# Editing a minibinder against a DnaJ homolog

The target is DnaJ homolog subfamily B member 8-like isoform X2, from lamiid plants, or possibly one domain of it.

Target sequence: MESSRGPPSYYSILGVNAESSDEEIRRAYLKLAMQWHPDKWTKNPTQLGEAKQKFQQIQEAYLVLSDHSKRTMYNAGAYDLDEDNEEIEVGVCLECPDLNY

The site is mostly helical. It combines the target's nonpolar Leu30, Ala33, Met34 and Phe55 with its charged Glu23, Arg26, Arg27, Lys31, Asp39 and Lys40, and a loop residue, His37.

Starting binder: SMSEEEKSRRIDRLIERGDVRRARRAIRRWRVDPLAALFYLGREFEERERRGELSPRYYRALEAILRLLFRMQAERRERRERRGEGQ

Structure prediction before any mutation:
Amino acid sequence: MESSRGPPSYYSILGVNAESSDEEIRRAYLKLAMQWHPDKWTKNPTQLGEAKQKFQQIQEAYLVLSDHSKRTMYNAGAYDLDEDNEEIEVGVCLECPDLNY
Amino acid sequence: SMSEEEKSRRIDRLIERGDVRRARRAIRRWRVDPLAALFYLGREFEERERRGELSPRYYRALEAILRLLFRMQAERRERRERRGEGQ
Repeated sequence: MESSRGPPSYYSILGVNAESSDEEIRRAYLKLAMQWHPDKWTKNPTQLGEAKQKFQQIQEAYLVLSDHSKRTMYNAGAYDLDEDNEEIEVGVCLECPDLNY
Repeated sequence: SMSEEEKSRRIDRLIERGDVRRARRAIRRWRVDPLAALFYLGREFEERERRGELSPRYYRALEAILRLLFRMQAERRERRERRGEGQ
């Protein structure tokens, strides 16, 4: 189980911690989403790729951490540790920006 | 005749009051450019953060407005790609 605690978590992606309130998570998300929205970086090809990746990570983290049921499952290891990308992929597809600009 | 900066400043005041409904209506009625709004609302957020003027009411309303703006940007991309596909 220790290897599953080594990779960056959704909490670290948003710059919050596992004890953060819903409001702290929302505040962090809003700041990052506005900062890294890909359409703000279209004149910067190098930064555009980074912005797309960060924005996707931010959206995925918030999708999970902003929903009480999903957050509980994530804390129990159901999303990250299980590596069930198909379920995470479905949840992210509804609000995920295009990875390939 | 309002600049995109003025539009966003007025929308920020509605967000601060928690008035999501009027903010959404204003965005559509004034034909707010969603990318400009993302830029200017980001500036308003940073200014409020620096002054300690953010609140849970502000966060909830802003999230609802960002969801609208993101959808508007996605629709612009879809229309552009559909034109490309139609060729």

The binder faces this site with its third and fourth helices. Each trial edits the parent sequence, meaning the best design so far, and residues are the binder's unless marked as the target's. All structures and binding effects here are computed, not measured.

## Trial 1

Leu35 touches target Asp39 and Lys40, Glu63 pairs with target Arg26, and Leu66 meets target Met34. What does L35M/E63R/L66V do?

Prediction: The modelled interface deteriorates sharply, and the binder has no reliable placement. Arg63 may repel target Arg26, though the three edits cannot be separated.

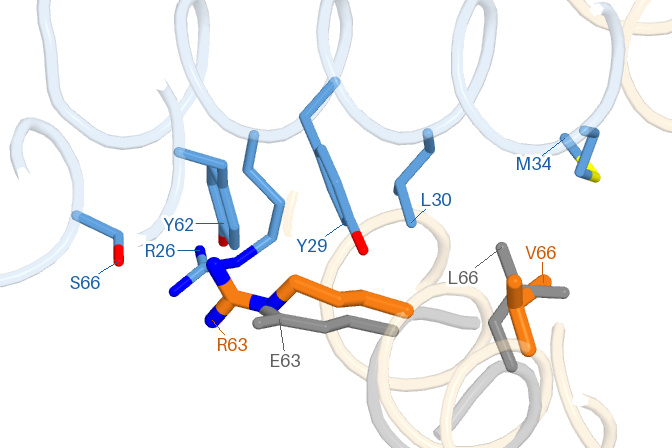
E63R and L66V overlaid on the parent pose near target Arg26 and Met34, with old side chains gray, new ones orange and target residues blue. Here and below, any dashes link polar atoms that lie close in one sampled model; a bond that most other predictions lack is treated as absent in the text.

## Trial 2

How does E49N fare, given Glu49's salt bridges to target Arg27 and Lys31?

Prediction: It is inferior by the score. Asn49 only grazes target Arg27, probably lacking the charge and reach to hold these basic residues.

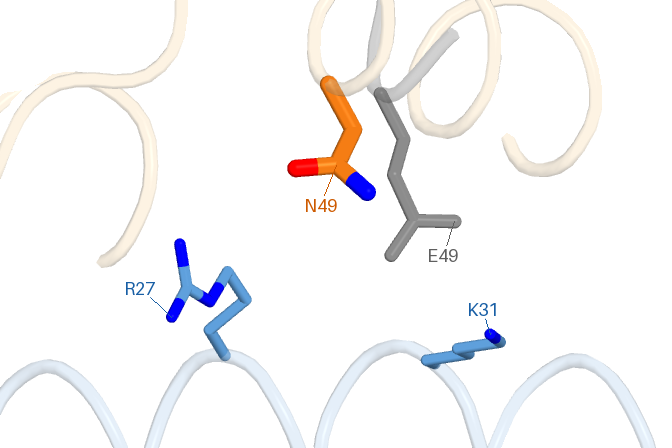
E49N beside target Arg27 and Lys31.

## Trial 3

Pro56 rests on target Glu23, Glu63 pairs with target Arg26, and Phe70 lies against target Ala33, His37 and Phe55. What follows from P56N/E63T/F70L?

Prediction: The variant is far inferior by the score, with no dependable binding arrangement. Losing Phe70's aromatic packing is one possible cause.

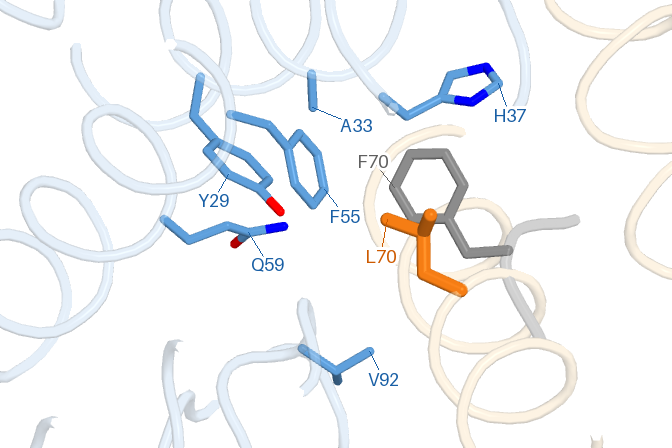
F70L near target Ala33, His37 and Phe55.

## Trial 4

What does F45Y do in helix 3, where Phe45 covers target Lys31 and Met34?

Prediction: The modelled interface deteriorates. Tyr45 keeps both contacts, but Glu49 stops packing against target Lys31. The added hydroxyl may suit this nonpolar contact poorly.

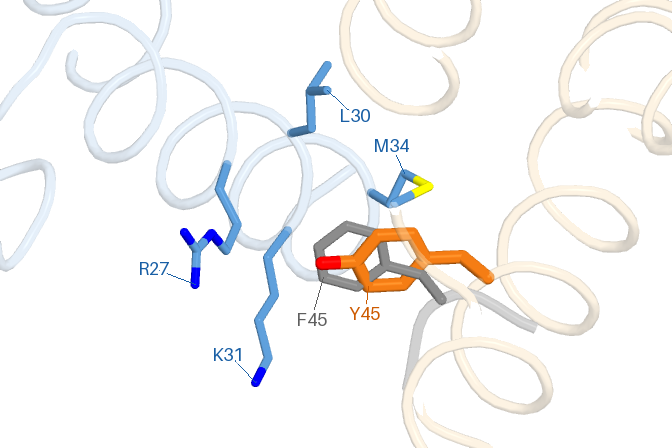
F45Y beside target Leu30, Lys31 and Met34.

## Trial 5

Tyr59, in helix 4, lies across target Arg26, Arg27 and Leu30. What happens with Y59W?

Prediction: By the score, it is far inferior. Trp59 retains only target Arg27, the binder shifts, and Glu49, Pro56 and Arg60 lose contacts. The larger ring probably fits badly.

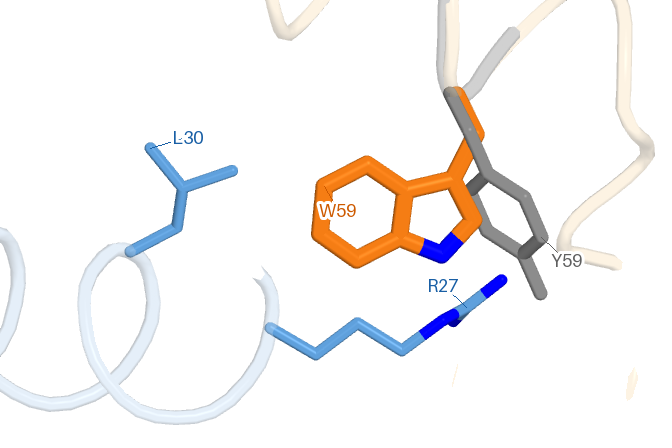
Y59W near target Arg27 and Leu30, with the old binder overlaid on the new pose.

## Trial 6

What comes of F39L, at a helix 3 residue that just brushes target Lys40?

Prediction: The modelled interface improves, and F39L joins the parent sequence. Leu39 makes no lasting target contact, the binder shifts, and Arg60 loses its salt bridge to target Glu23. These contacts do not explain the gain.

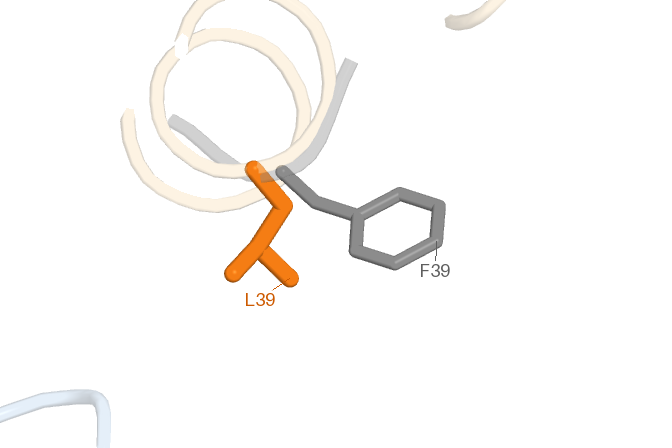
F39L, with the old binder overlaid on the new pose and no target residue close enough to draw.

## Trial 7

Arg77, in helix 4, now forms a salt bridge with target Asp39. How does R77G fare?

Prediction: It is far inferior by the score. Gly77 loses touch with the target, although Leu39 reaches target Lys40. Glycine offers no side chain to bond with and may loosen the helix.

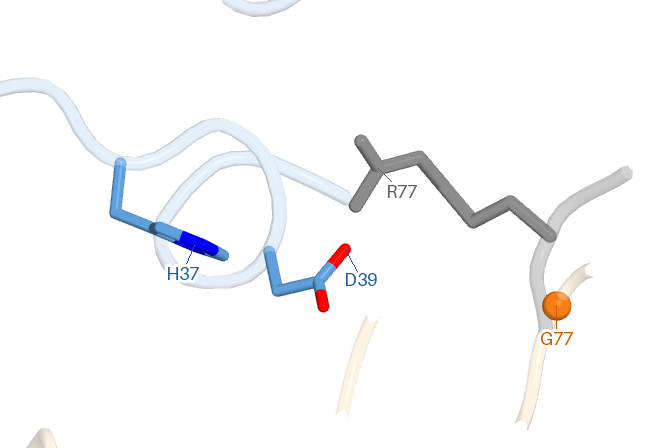
R77G near target His37 and Asp39.

## Trial 8

What does R60Q change, where Arg60 leans against target Arg26?

Prediction: The score is essentially level, so the parent sequence stays. Gln60 keeps the same packing, suggesting that positive charge is dispensable here.

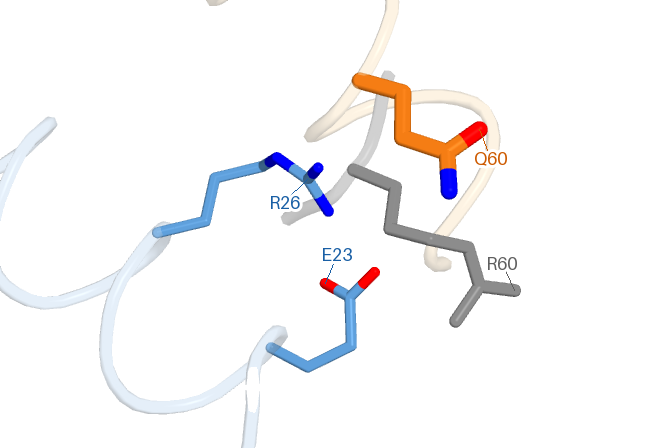
R60Q beside target Glu23 and Arg26.

## Trial 9

Phe45 covers target Leu30, Lys31 and Met34; Glu49 pairs with target Arg27 and Lys31; Phe70 meets target Ala33, His37 and Phe55. What about F45Y/E49M/F70H?

Prediction: The modelled interface deteriorates greatly, leaving the binder's placement uncertain. F45Y was already unfavorable alone, and removing a charge and making position 70 more polar may compound that.

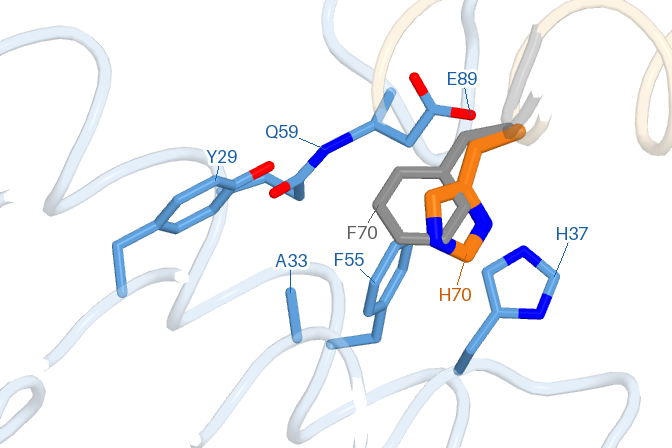
F70H overlaid on the parent pose near target Ala33, His37 and Phe55.

## Trial 10

What happens when E49Y replaces the glutamate bridging target Arg27 and Lys31?

Prediction: The result is far inferior by the score. Tyr49 lies against target Arg27, but ring packing apparently cannot replace the charge pairing.

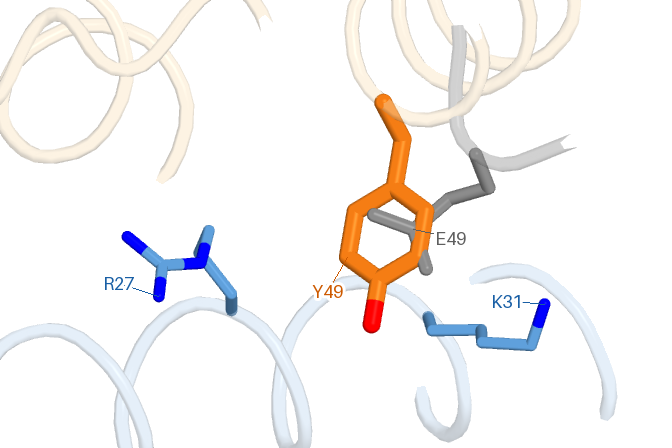
E49Y beside target Arg27 and Lys31.

## Trial 11

Gln73 touches target His37 and hydrogen-bonds to target Asp39, while Ala74 and Glu75 make no lasting target contact. What does Q73H/A74S/E75K do?

Prediction: The modelled interface deteriorates markedly. His73 keeps the hydrogen bond but loses target His37, and Ser74 and Lys75 stay unengaged. So small a contact change hardly explains the drop.

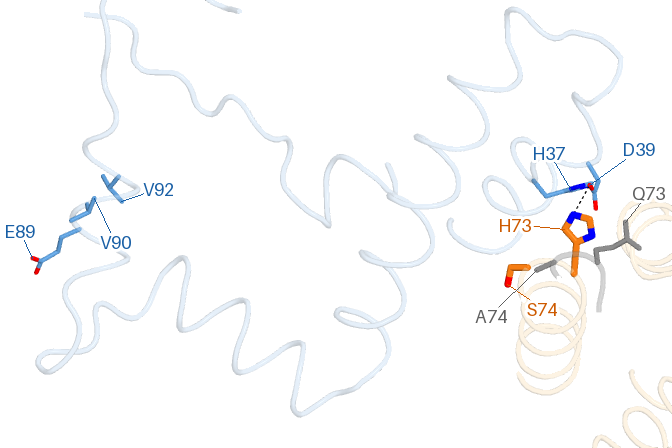
Q73H and A74S near target His37 and Asp39.

## Trial 12

Leu54, in the loop before helix 4, only skims target Arg27. How does L54Y fare?

Prediction: It is superior by the score and is carried forward. Tyr54 settles against target Arg27, plausibly because its flat ring offers arginine a broader surface.

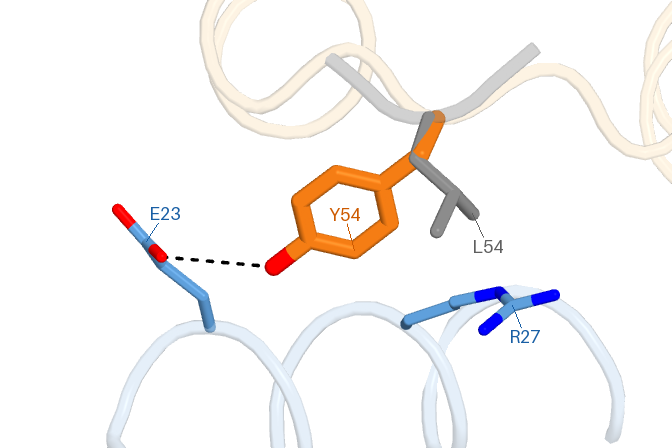
L54Y near target Glu23 and Arg27.

## Trial 13

Gln73 hydrogen-bonds to target Asp39, while Ser8 in helix 1 and, in this parent sequence, Arg77 lack stable target contacts. What follows from S8A/Q73L/R77N?

Prediction: The modelled interface improves, and all three edits are kept. Leu73 rests on target His37, and Asn77 takes over the bond to target Asp39. Leu38 gains target Met34, and both Leu38 and Leu39 reach target Lys40. Broader packing with the hydrogen bond preserved may explain this, though no edit earns credit alone.

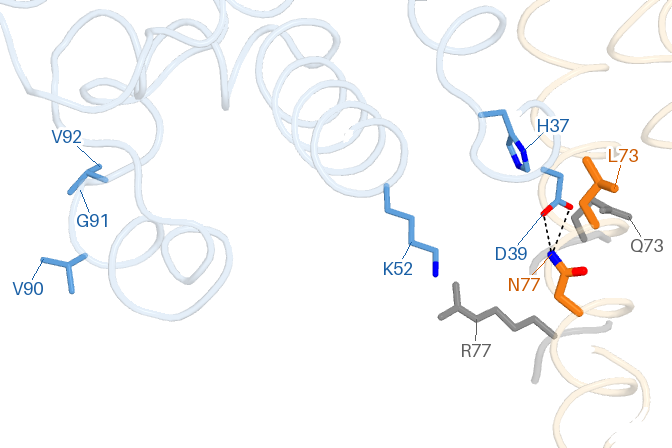
Q73L and R77N near target His37 and Asp39.

## Trial 14

Leu62 sits on target Leu30 and Met34, Leu73 meets target His37, and Asn77 bonds to target Asp39. What does L62F/L73V/N77S do?

Prediction: This variant is inferior by the score. The binder shifts, and Phe62 keeps its partners, but Val73 only grazes target Asp39 and Ser77 disengages. Leu38 and Leu39 also lose packing. These losses seem to outweigh gains such as Glu46 pairing with target Lys40.

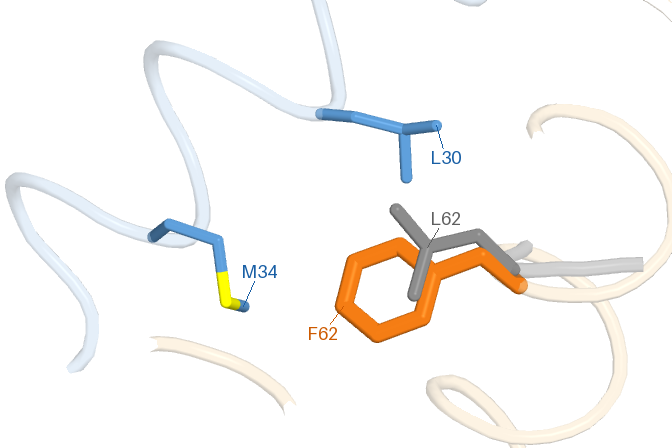
L62F beside target Leu30 and Met34.

## Trial 15

What about L39I/E49S/L62E, where Leu39 touches target Lys40, Glu49 pairs with target Arg27, and Leu62 covers target Leu30 and Met34?

Prediction: The modelled interface deteriorates severely, and no trustworthy pose emerges. Placing a charge against a nonpolar patch and removing a salt bridge are both likely costs.

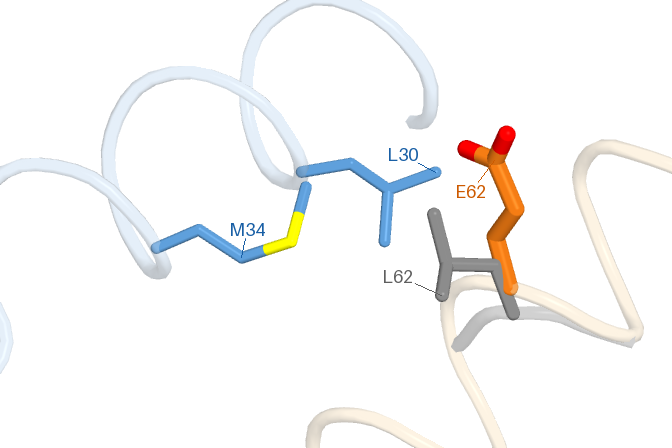
L62E overlaid on the parent pose near target Leu30 and Met34.

## Trial 16

Glu49 holds target Arg27, Leu62 covers target Leu30 and Met34, and Asn77 bonds to target Asp39. How does E49Q/L62I/N77H fare?

Prediction: By the score, it is far inferior. Gln49 and Ile62 merely brush target Arg27 and Leu30, respectively, while His77 finds no stable partner. Pro56 and Arg60 also release target Glu23. The losses probably add up.

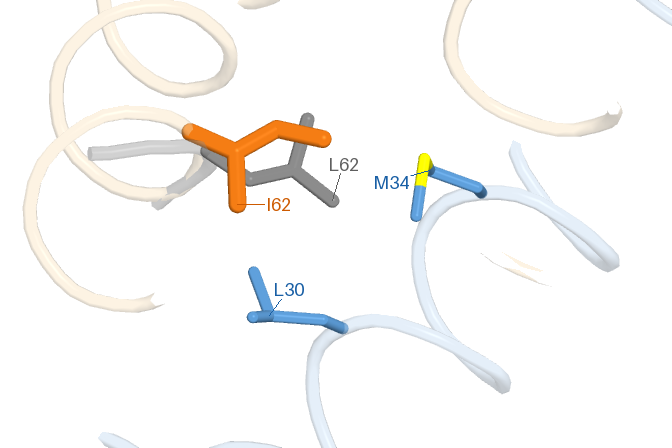
L62I beside target Leu30 and Met34.

## Trial 17

Leu41 skims target Met34, Glu46 pairs with target Lys31, and Glu63 bonds to target Arg26 and Tyr62. What comes of L41A/E46L/E63T?

Prediction: The modelled interface deteriorates substantially. The binder shifts, Ala41 and Leu46 make no lasting target contact, and Thr63 rests against target Tyr29 and Tyr62. The new packing apparently cannot offset the lost polar bonds.

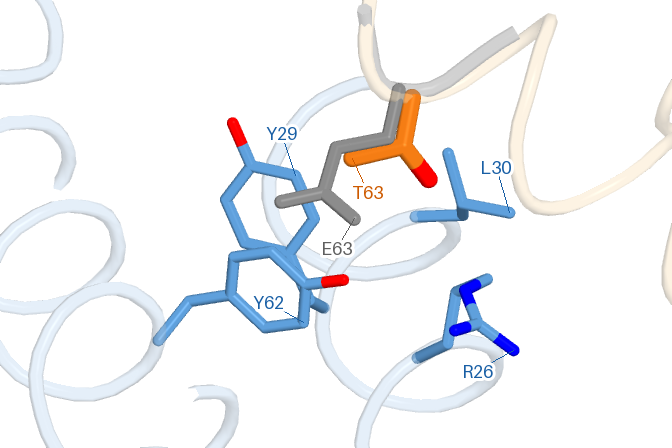
E63T near target Arg26, Tyr29 and Tyr62, with the old binder overlaid on the new pose.

## Trial 18

What does E63Q do, given Glu63's salt bridge to target Arg26 and hydrogen bond to target Tyr62?

Prediction: The two are comparable by the score, and the parent sequence stays. Gln63 hydrogen-bonds to both partners and touches target Leu30, suggesting that length and hydrogen bonding matter more here than negative charge.

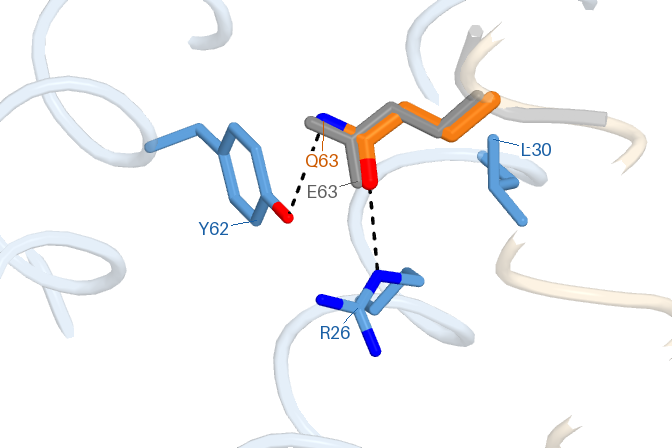
E63Q beside target Arg26, Leu30 and Tyr62.

## What does this target want from a binder?

The best design carries S8A/F39L/L54Y/Q73L/R77N. It is far superior to the start by the score, with a confidently predicted interface.

Final binder: SMSEEEKARRIDRLIERGDVRRARRAIRRWRVDPLAALLYLGREFEERERRGEYSPRYYRALEAILRLLFRMLAERNERRERRGEGQ

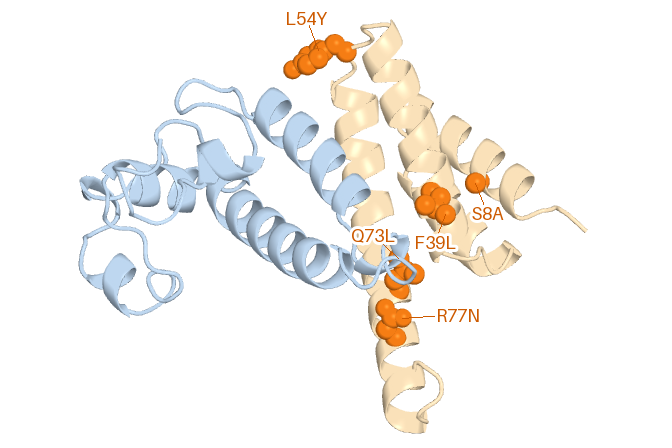
The final complex, with the target pale blue, the binder pale orange and side chains that differ from the start as orange spheres.

The predictions favor a hydrophobic center: Phe45, Tyr59, Leu62 and Leu66 over the target's Leu30 and Met34 patch, with Leu38, Phe70 and Leu73 around target His37. Support for the leucines and Phe70 comes only from contacts and combined edits.

Around that center, they favor glutamates at 46 and 49 facing target Lys31 and Arg27, and tyrosine at 54 against target Arg27. Position 63 takes glutamate or glutamine to reach target Arg26 and Tyr62, and a hydrogen-bond donor such as Asn77 suits target Asp39. Leucine is preferred to phenylalanine at 39, while position 60 tolerates glutamine.

The predictions disfavor replacing Glu49, enlarging the aromatics at 45 and 59, and placing glycine at 77. Less directly, combined edits argue against a charge at 62, a short or positive side chain at 63, and giving up Phe70.